Student: The target is a DUF2190 family protein from Dethiosulfovibrio: MRTYVEIGGRMDYTPTEDVSVDDVVVLGGRIGVATTDIPAGKMGVLAVVGVFRLPAVTGTAFAPGEALYWDASAGSLTRDGTGNKPLAGYAWTPKVASANFGEVKID

The starting design is a 78-residue minibinder: GETLTMDMKATKKKEGTRFKVFITYEDGSEEYAPFTEKNADAVRKEKGISPKVFSVIKKFVEENKDKSAKKKVRLTVN

A model of the two together, with the target as the first chain:
Amino acid sequence: MRTYVEIGGRMDYTPTEDVSVDDVVVLGGRIGVATTDIPAGKMGVLAVVGVFRLPAVTGTAFAPGEALYWDASAGSLTRDGTGNKPLAGYAWTPKVASANFGEVKID
Amino acid sequence: GETLTMDMKATKKKEGTRFKVFITYEDGSEEYAPFTEKNADAVRKEKGISPKVFSVIKKFVEENKDKSAKKKVRLTVN
């Protein structure tokens, strides 16, 4: 019997509500990103590893390597992990404060 | 006139349909606005969305209050 299962870059996911492509899906303490539209009740695939360009708070800069969290109510990346926000990953490239998007390495 | 592209998405949710708009302006700049029917006007003000662009968004919202849908629009402003 083997302990290895798979590389782990993708996971199967069956939502209870519609999920649209590029939506962030909270998976307990982490996130995944929908790579296609996934109708409620249908199996789809989430990307759970990789560098993703996601909406991000304005007014806050990101430096590479900073921990980034997903604020589900705002629909954006933030450095502010208070309120039990899931860890999205770590900033991959710099984000200036005024930018609407940031790049995060999800792993 | 100014030309822009709007990618609009509605995603049906139990608490009400969620909307997302991506706007690409002629100069290449981008705007992203997630919203619900209830907070759409507040988001318009926060993002500085022009009245003509917002009228297109409102039409999309009215058409898709209770279903998932996508629409891409090319808009020219004189």

How does it sit on the target?

Tutor: It has no reliable placement. All the structures and effects we discuss are computed predictions, assessed at the interface rather than measured. Each round mutates the best design so far, which we call the reference.

Student: What do the binder mutations A10I and K14L do?

Tutor: They come out behind in the prediction. Position 10 in the first strand and position 14 in a loop both become more hydrophobic, but neither design docks convincingly, so contacts cannot explain the result.

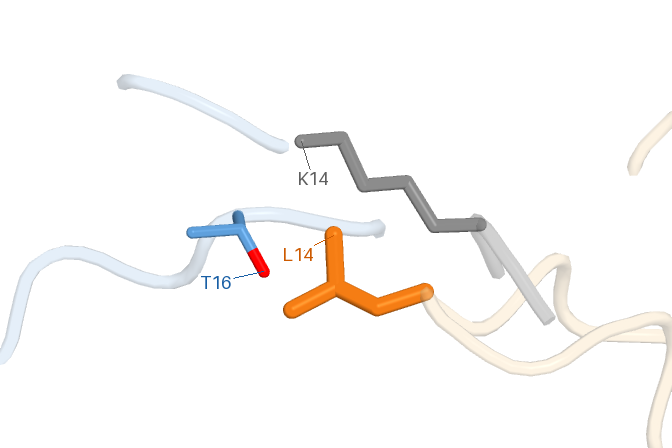
K14L near target T16, with the old binder laid onto the new pose, the old side chain gray, the new one orange and target residues blue. Only one of the repeated predictions is pictured each time, with dashes for its possible hydrogen bonds; a bond that most other predictions lack is treated as absent in the text.

Student: What about T11Y with K70W?

Tutor: The pair ranks worse than the start. It puts large aromatic rings on the first and fourth strands, and the binder's position remains uncertain.

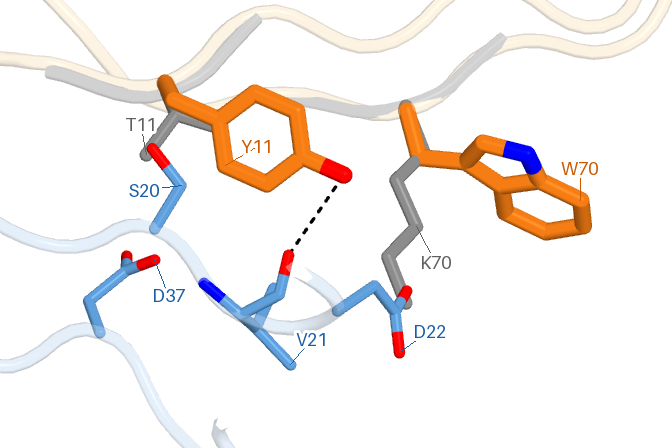
T11Y and K70W near target S20, V21, D22 and D37, with the old binder laid onto the new pose.

Student: And F22K?

Tutor: Computed binding goes down. An aromatic ring on the second strand becomes a flexible, charged chain, with no dependable pose to interpret.

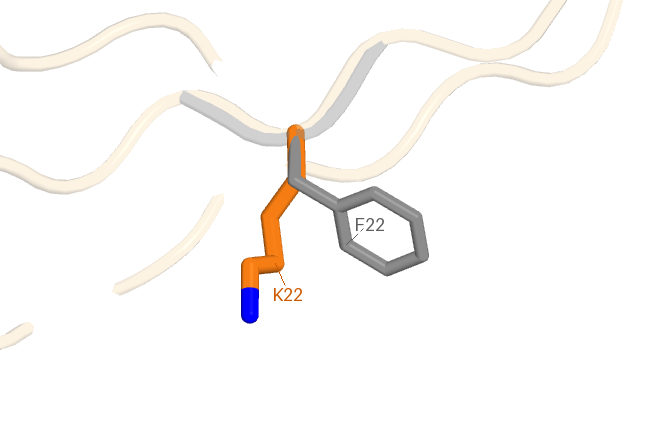
F22K, with the old binder laid onto the new pose and no target residue close enough to draw.

Student: How does S68D fare?

Tutor: Predicted binding is reduced. This adds a negative charge to a binder loop, but where that loop meets the target is unresolved.

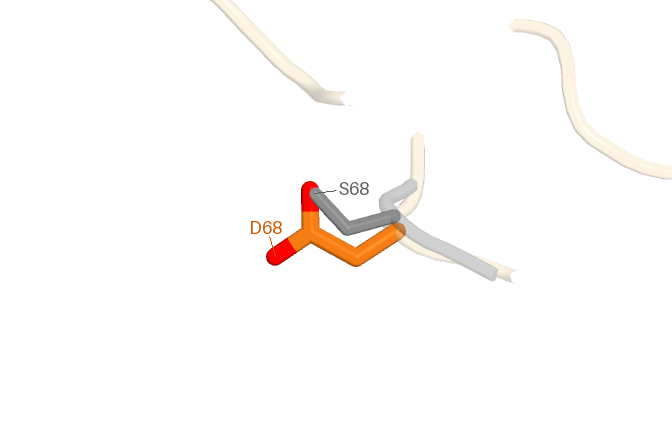
S68D, with the old binder laid onto the new pose and no target residue within drawing range.

Student: What happens with E31N?

Tutor: It ranks worse, so the start remains the reference. Replacing an acid on the third strand with a shorter, neutral amide leaves the docking unsettled.

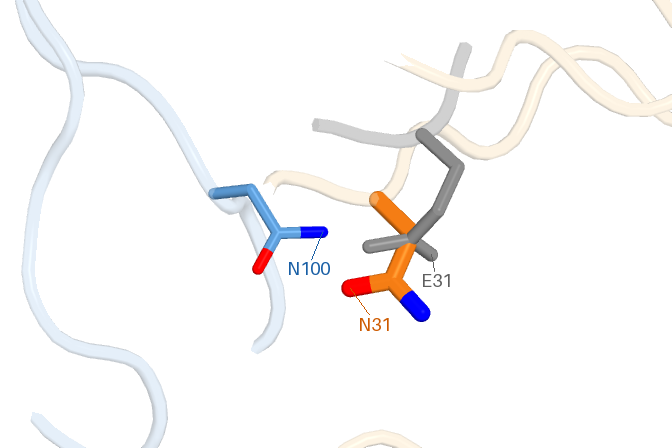
E31N beside target N100.

Student: And K70R?

Tutor: Predicted binding is improved, and this becomes the reference. The binder now has a credible pose, in which R70 on the fourth strand lies against target V21 and forms a salt bridge with target D37. Arginine keeps lysine's charge but ends in a broad, flat group that can pair with a carboxylate while covering a nonpolar neighbor. That combination may be what suits this spot better than lysine or tryptophan.

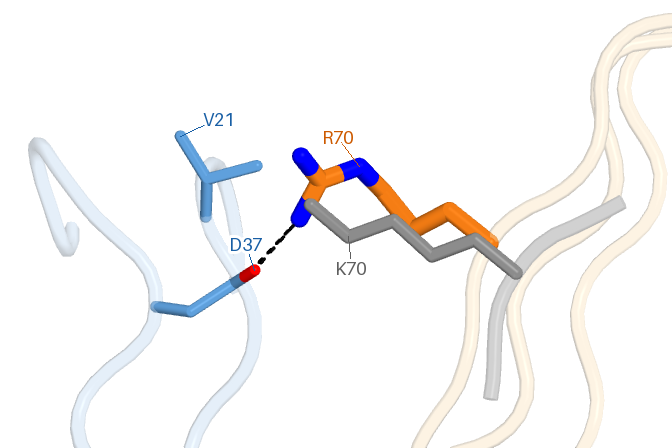
K70R with target V21 and D37.

Student: What does K20R do on top of that?

Tutor: It comes out ahead in the prediction and is kept. Either residue at this second-strand position makes a salt bridge with target D23, so arginine perhaps offers a better geometry for the same pairing. Binder Y32 also gains a contact with target N100, which may contribute.

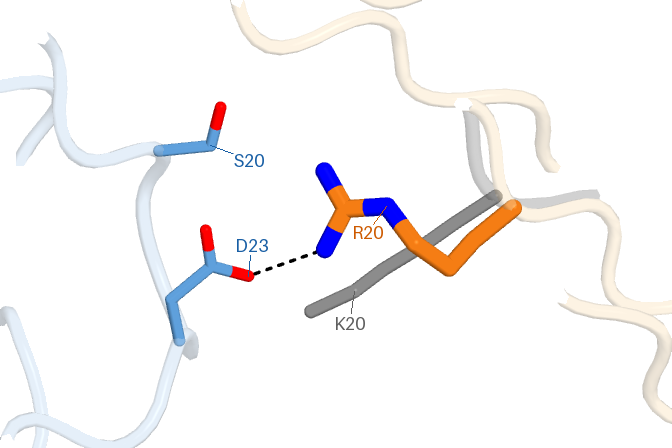
K20R with target S20 and D23.

Student: How about T11Y and E31N together?

Tutor: They rank worse than the reference. Binder T11 had nestled against target D18 and V19 and hydrogen bonded to S20. Tyrosine instead touches and hydrogen bonds to target D23, while binder N31 makes a hydrogen bond to target N100, which E31 only grazed. The pose shifts: binder R18, R20 and F22 gain contacts with target S73, A72 and P55, respectively, but binder K13 and K14 lose contacts at target E17 and D18. The bulky ring may not fit threonine's place, though this round does not isolate it.

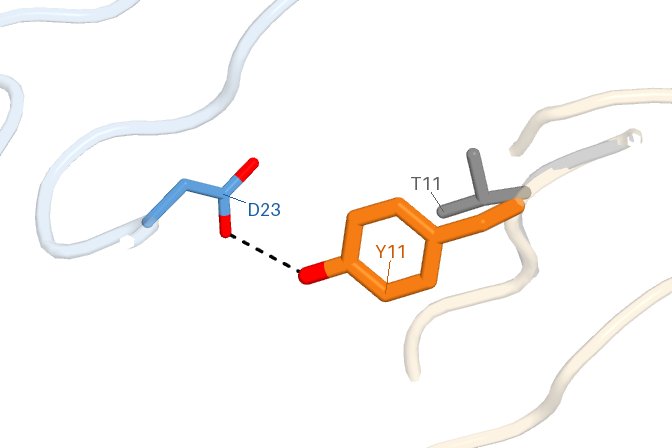
T11Y with target D23, the old binder laid onto the new pose.

Student: What comes of K12E with E30A?

Tutor: Computed binding drops sharply, and the pose becomes unreliable. Binder K12, on the first strand, only brushed target D18, while E30, on the third, had a salt bridge to target R53 and a backbone hydrogen bond to target N100. A new acid near D18 could be repelled, and alanine cannot pair with R53, but the two effects cannot be separated here.

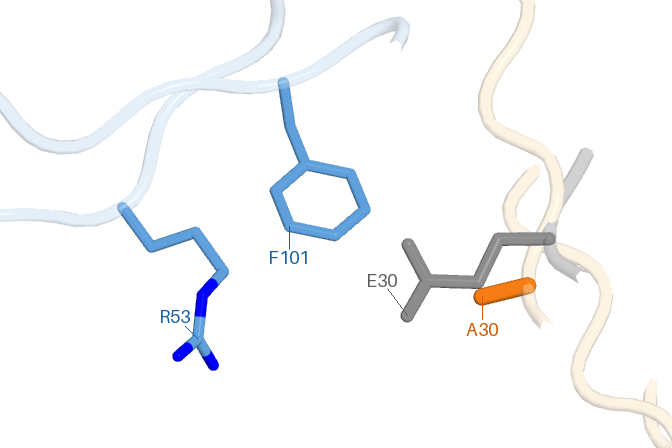
E30A with target R53 and F101.

Student: And K14S?

Tutor: It ranks far worse. The binder loop keeps its backbone hydrogen bond to target E17, and serine replaces lysine's packing against that residue with another hydrogen bond. A long, positive side chain plausibly suits this acidic patch better, although the contacts hardly explain so large a loss.

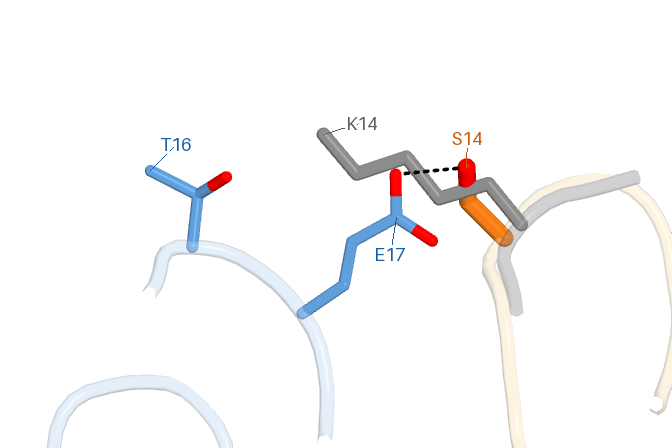
K14S with target T16 and E17.

Student: What does F22K do in the present reference?

Tutor: Predicted binding is greatly reduced. Binder F22 rested against target F101, and with lysine there the binder has no trustworthy placement. The likely cause is that a charged chain substitutes poorly for a nonpolar contact between rings.

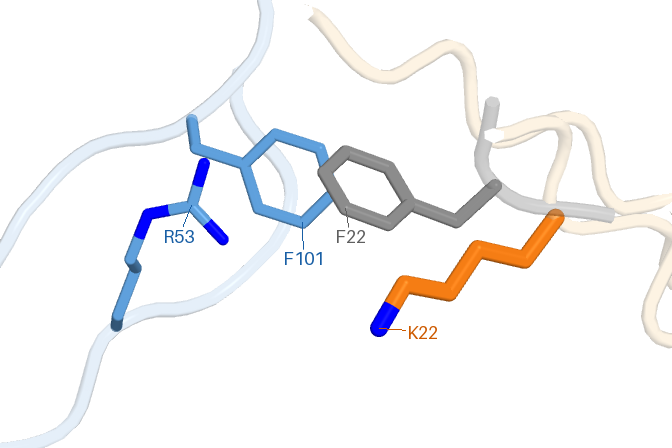
F22K with target R53 and F101.

Student: How do P34Q and R44K fare?

Tutor: Computed binding goes up, and both are carried forward. Binder P34, on the third strand, had no lasting target contact, whereas glutamine hydrogen bonds to the backbone of target A72 and S73 and leans on A74. Its amide is well suited to exposed loop backbone. Binder position 44, in the first helix, has no stable contact either way, so P34Q is the likelier contributor, though it is not tested alone.

Elsewhere, binder K9 moves its salt bridge from target D23 to D22, and binder K13 gains one with target E17. Binder K14 shifts its packing from target E17 to T16, and binder Y32 leaves target N100.

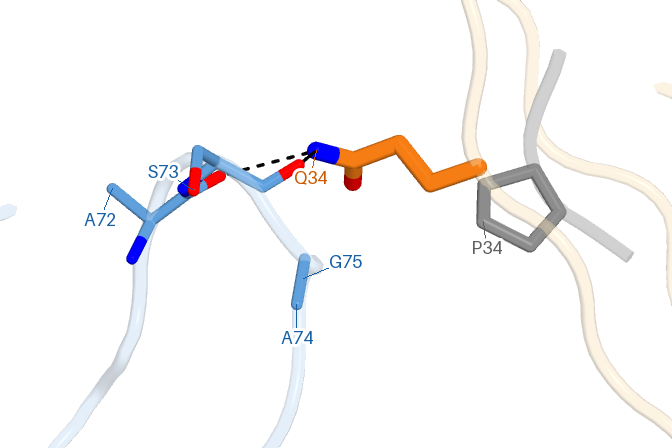
P34Q with target A72, S73, A74 and G75.

Student: What about E31L?

Tutor: It falls behind in the prediction. Leucine loses glutamate's faint contact with target N100. Its neighbors Y32 and Q34 stop packing against target G75 and A74, although binder S68 gains a contact with target D18. The cost may therefore be indirect, through how the third strand sits.

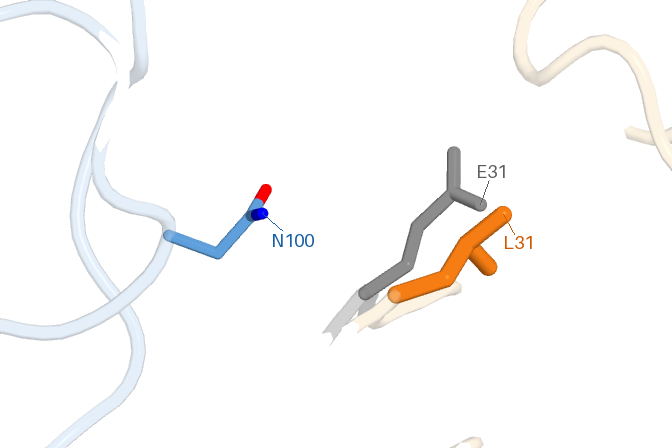
E31L beside target N100.

Student: And K72R?

Tutor: Predicted binding is essentially unchanged, so the reference stays. Neither side chain at this fourth-strand position holds onto the target, and binder R70 loses its packing against target V21. Arginine seems to offer little where it has no partner.

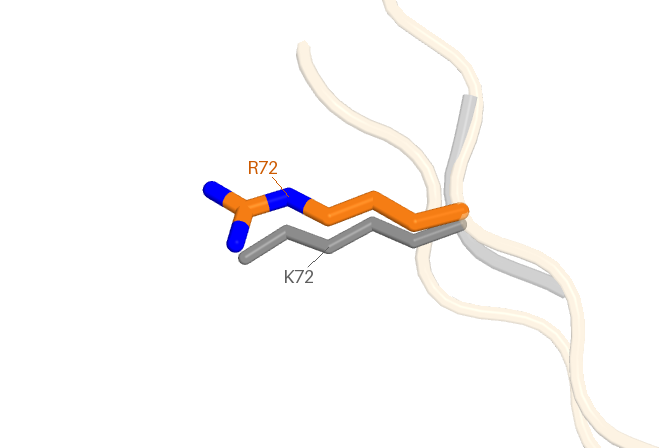
K72R, with no target residue close enough to draw.

Student: What do Y32L and Q34V do?

Tutor: They come out far behind in the prediction, and the docking becomes uncertain. Binder Y32 lay against target P55 and G75 and hydrogen bonded to the G75 backbone, while Q34 held the target loop from A72 to A74. Leucine lacks the flat ring, and valine's side chain cannot hydrogen bond. Either loss, or both, could be responsible.

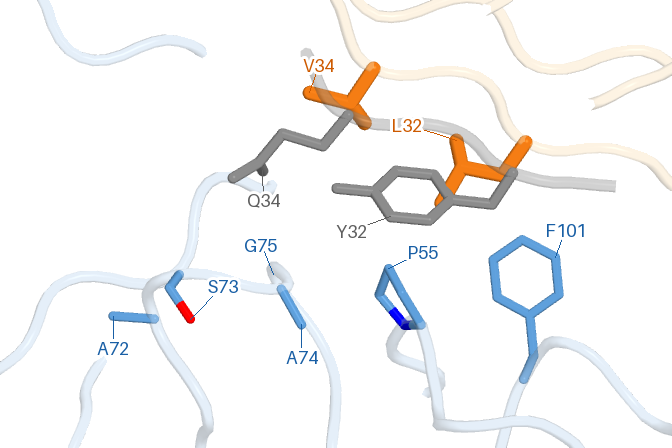
Y32L and Q34V with target P55, A72, S73, A74, G75 and F101.

Student: And E31I?

Tutor: It ranks far worse. The light touch on target N100 disappears, binder E30 loses its packing against target F101, and binder Y32 loses both its packing and its hydrogen bond at target G75. As with leucine, a hydrophobic residue here appears to disturb its neighbors, though the contacts do not reveal how.

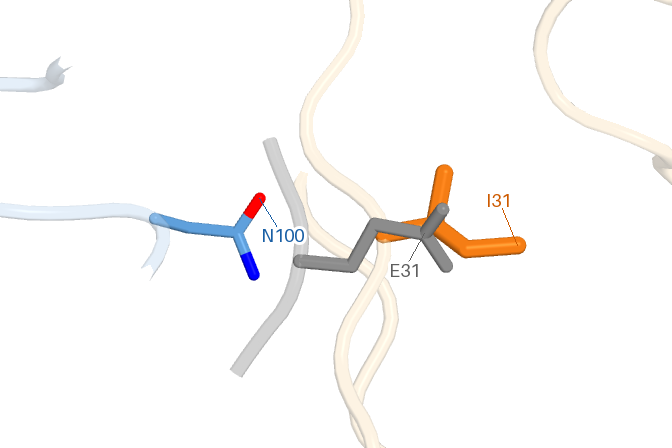
E31I beside target N100.

Student: What happens with K9V, E30K and Y32F?

Tutor: Predicted binding is improved, and all three enter the reference. On the first strand, K9V gives up a salt bridge to target D22 and a hydrogen bond to the V21 backbone, leaving only a glancing contact with target S20. E30K loses the salt bridge to target R53 but keeps its backbone hydrogen bond to target N100 and its packing against F101. Y32F loses the hydrogen bond to target G75, still covers P55 and G75, and now meets F101 too. Binder R70 no longer rests against target V21.

The added aromatic packing may outweigh the lost polar contacts, but no single mutation can be credited.

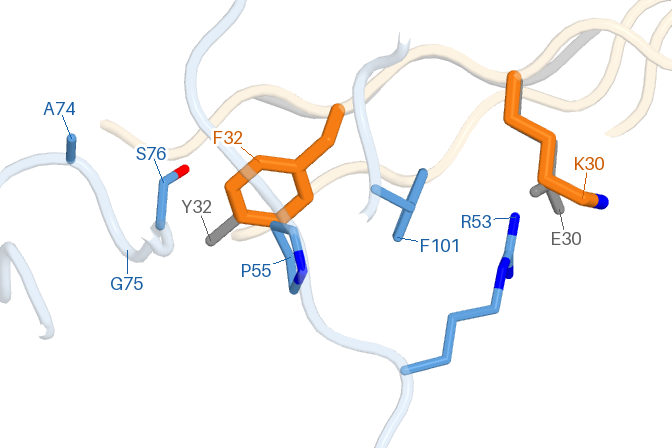
Y32F and E30K with target R53, P55, A74, G75, S76 and F101.

Student: Which design is best overall?

Tutor: That one, which ranks far better than the start and has a confidently predicted interface. It carries K9V, K20R, E30K, Y32F, P34Q, R44K and K70R: GETLTMDMVATKKKEGTRFRVFITYEDGSKEFAQFTEKNADAVKKEKGISPKVFSVIKKFVEENKDKSARKKVRLTVN

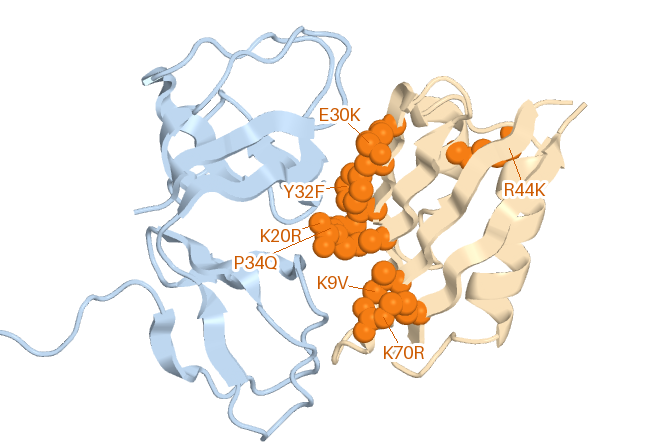
The final complex, with the target pale blue, the binder pale orange and side chains that differ from the start as orange spheres.

Student: So what does this target want from a binder?

Tutor: The predictions favor long, positive side chains facing its acids: binder R70 at target D37, R18 and R20 at target D23, and K13 and K14 around target E17. Small hydroxyl residues fit alongside, with binder T11 hydrogen bonding to target S20 and binder S68 to target D18.

They also favor aromatic rings at binder positions 22 and 32, both against target F101, with the latter covering P55 and G75 as well. Glutamine at binder position 34 suits the backbone of target A72 and S73. Binder position 30 supplies a backbone hydrogen bond and packing from a long side chain; its salt bridge is dispensable in the final combination.

They disfavor lysine at binder position 22, serine at 14, and replacing E31 with asparagine, leucine or isoleucine, even though E31 scarcely meets the target. Tyrosine at 11, an acid at 12, and leucine at 32 with valine at 34 also look unfavorable, but that evidence comes only from paired mutations.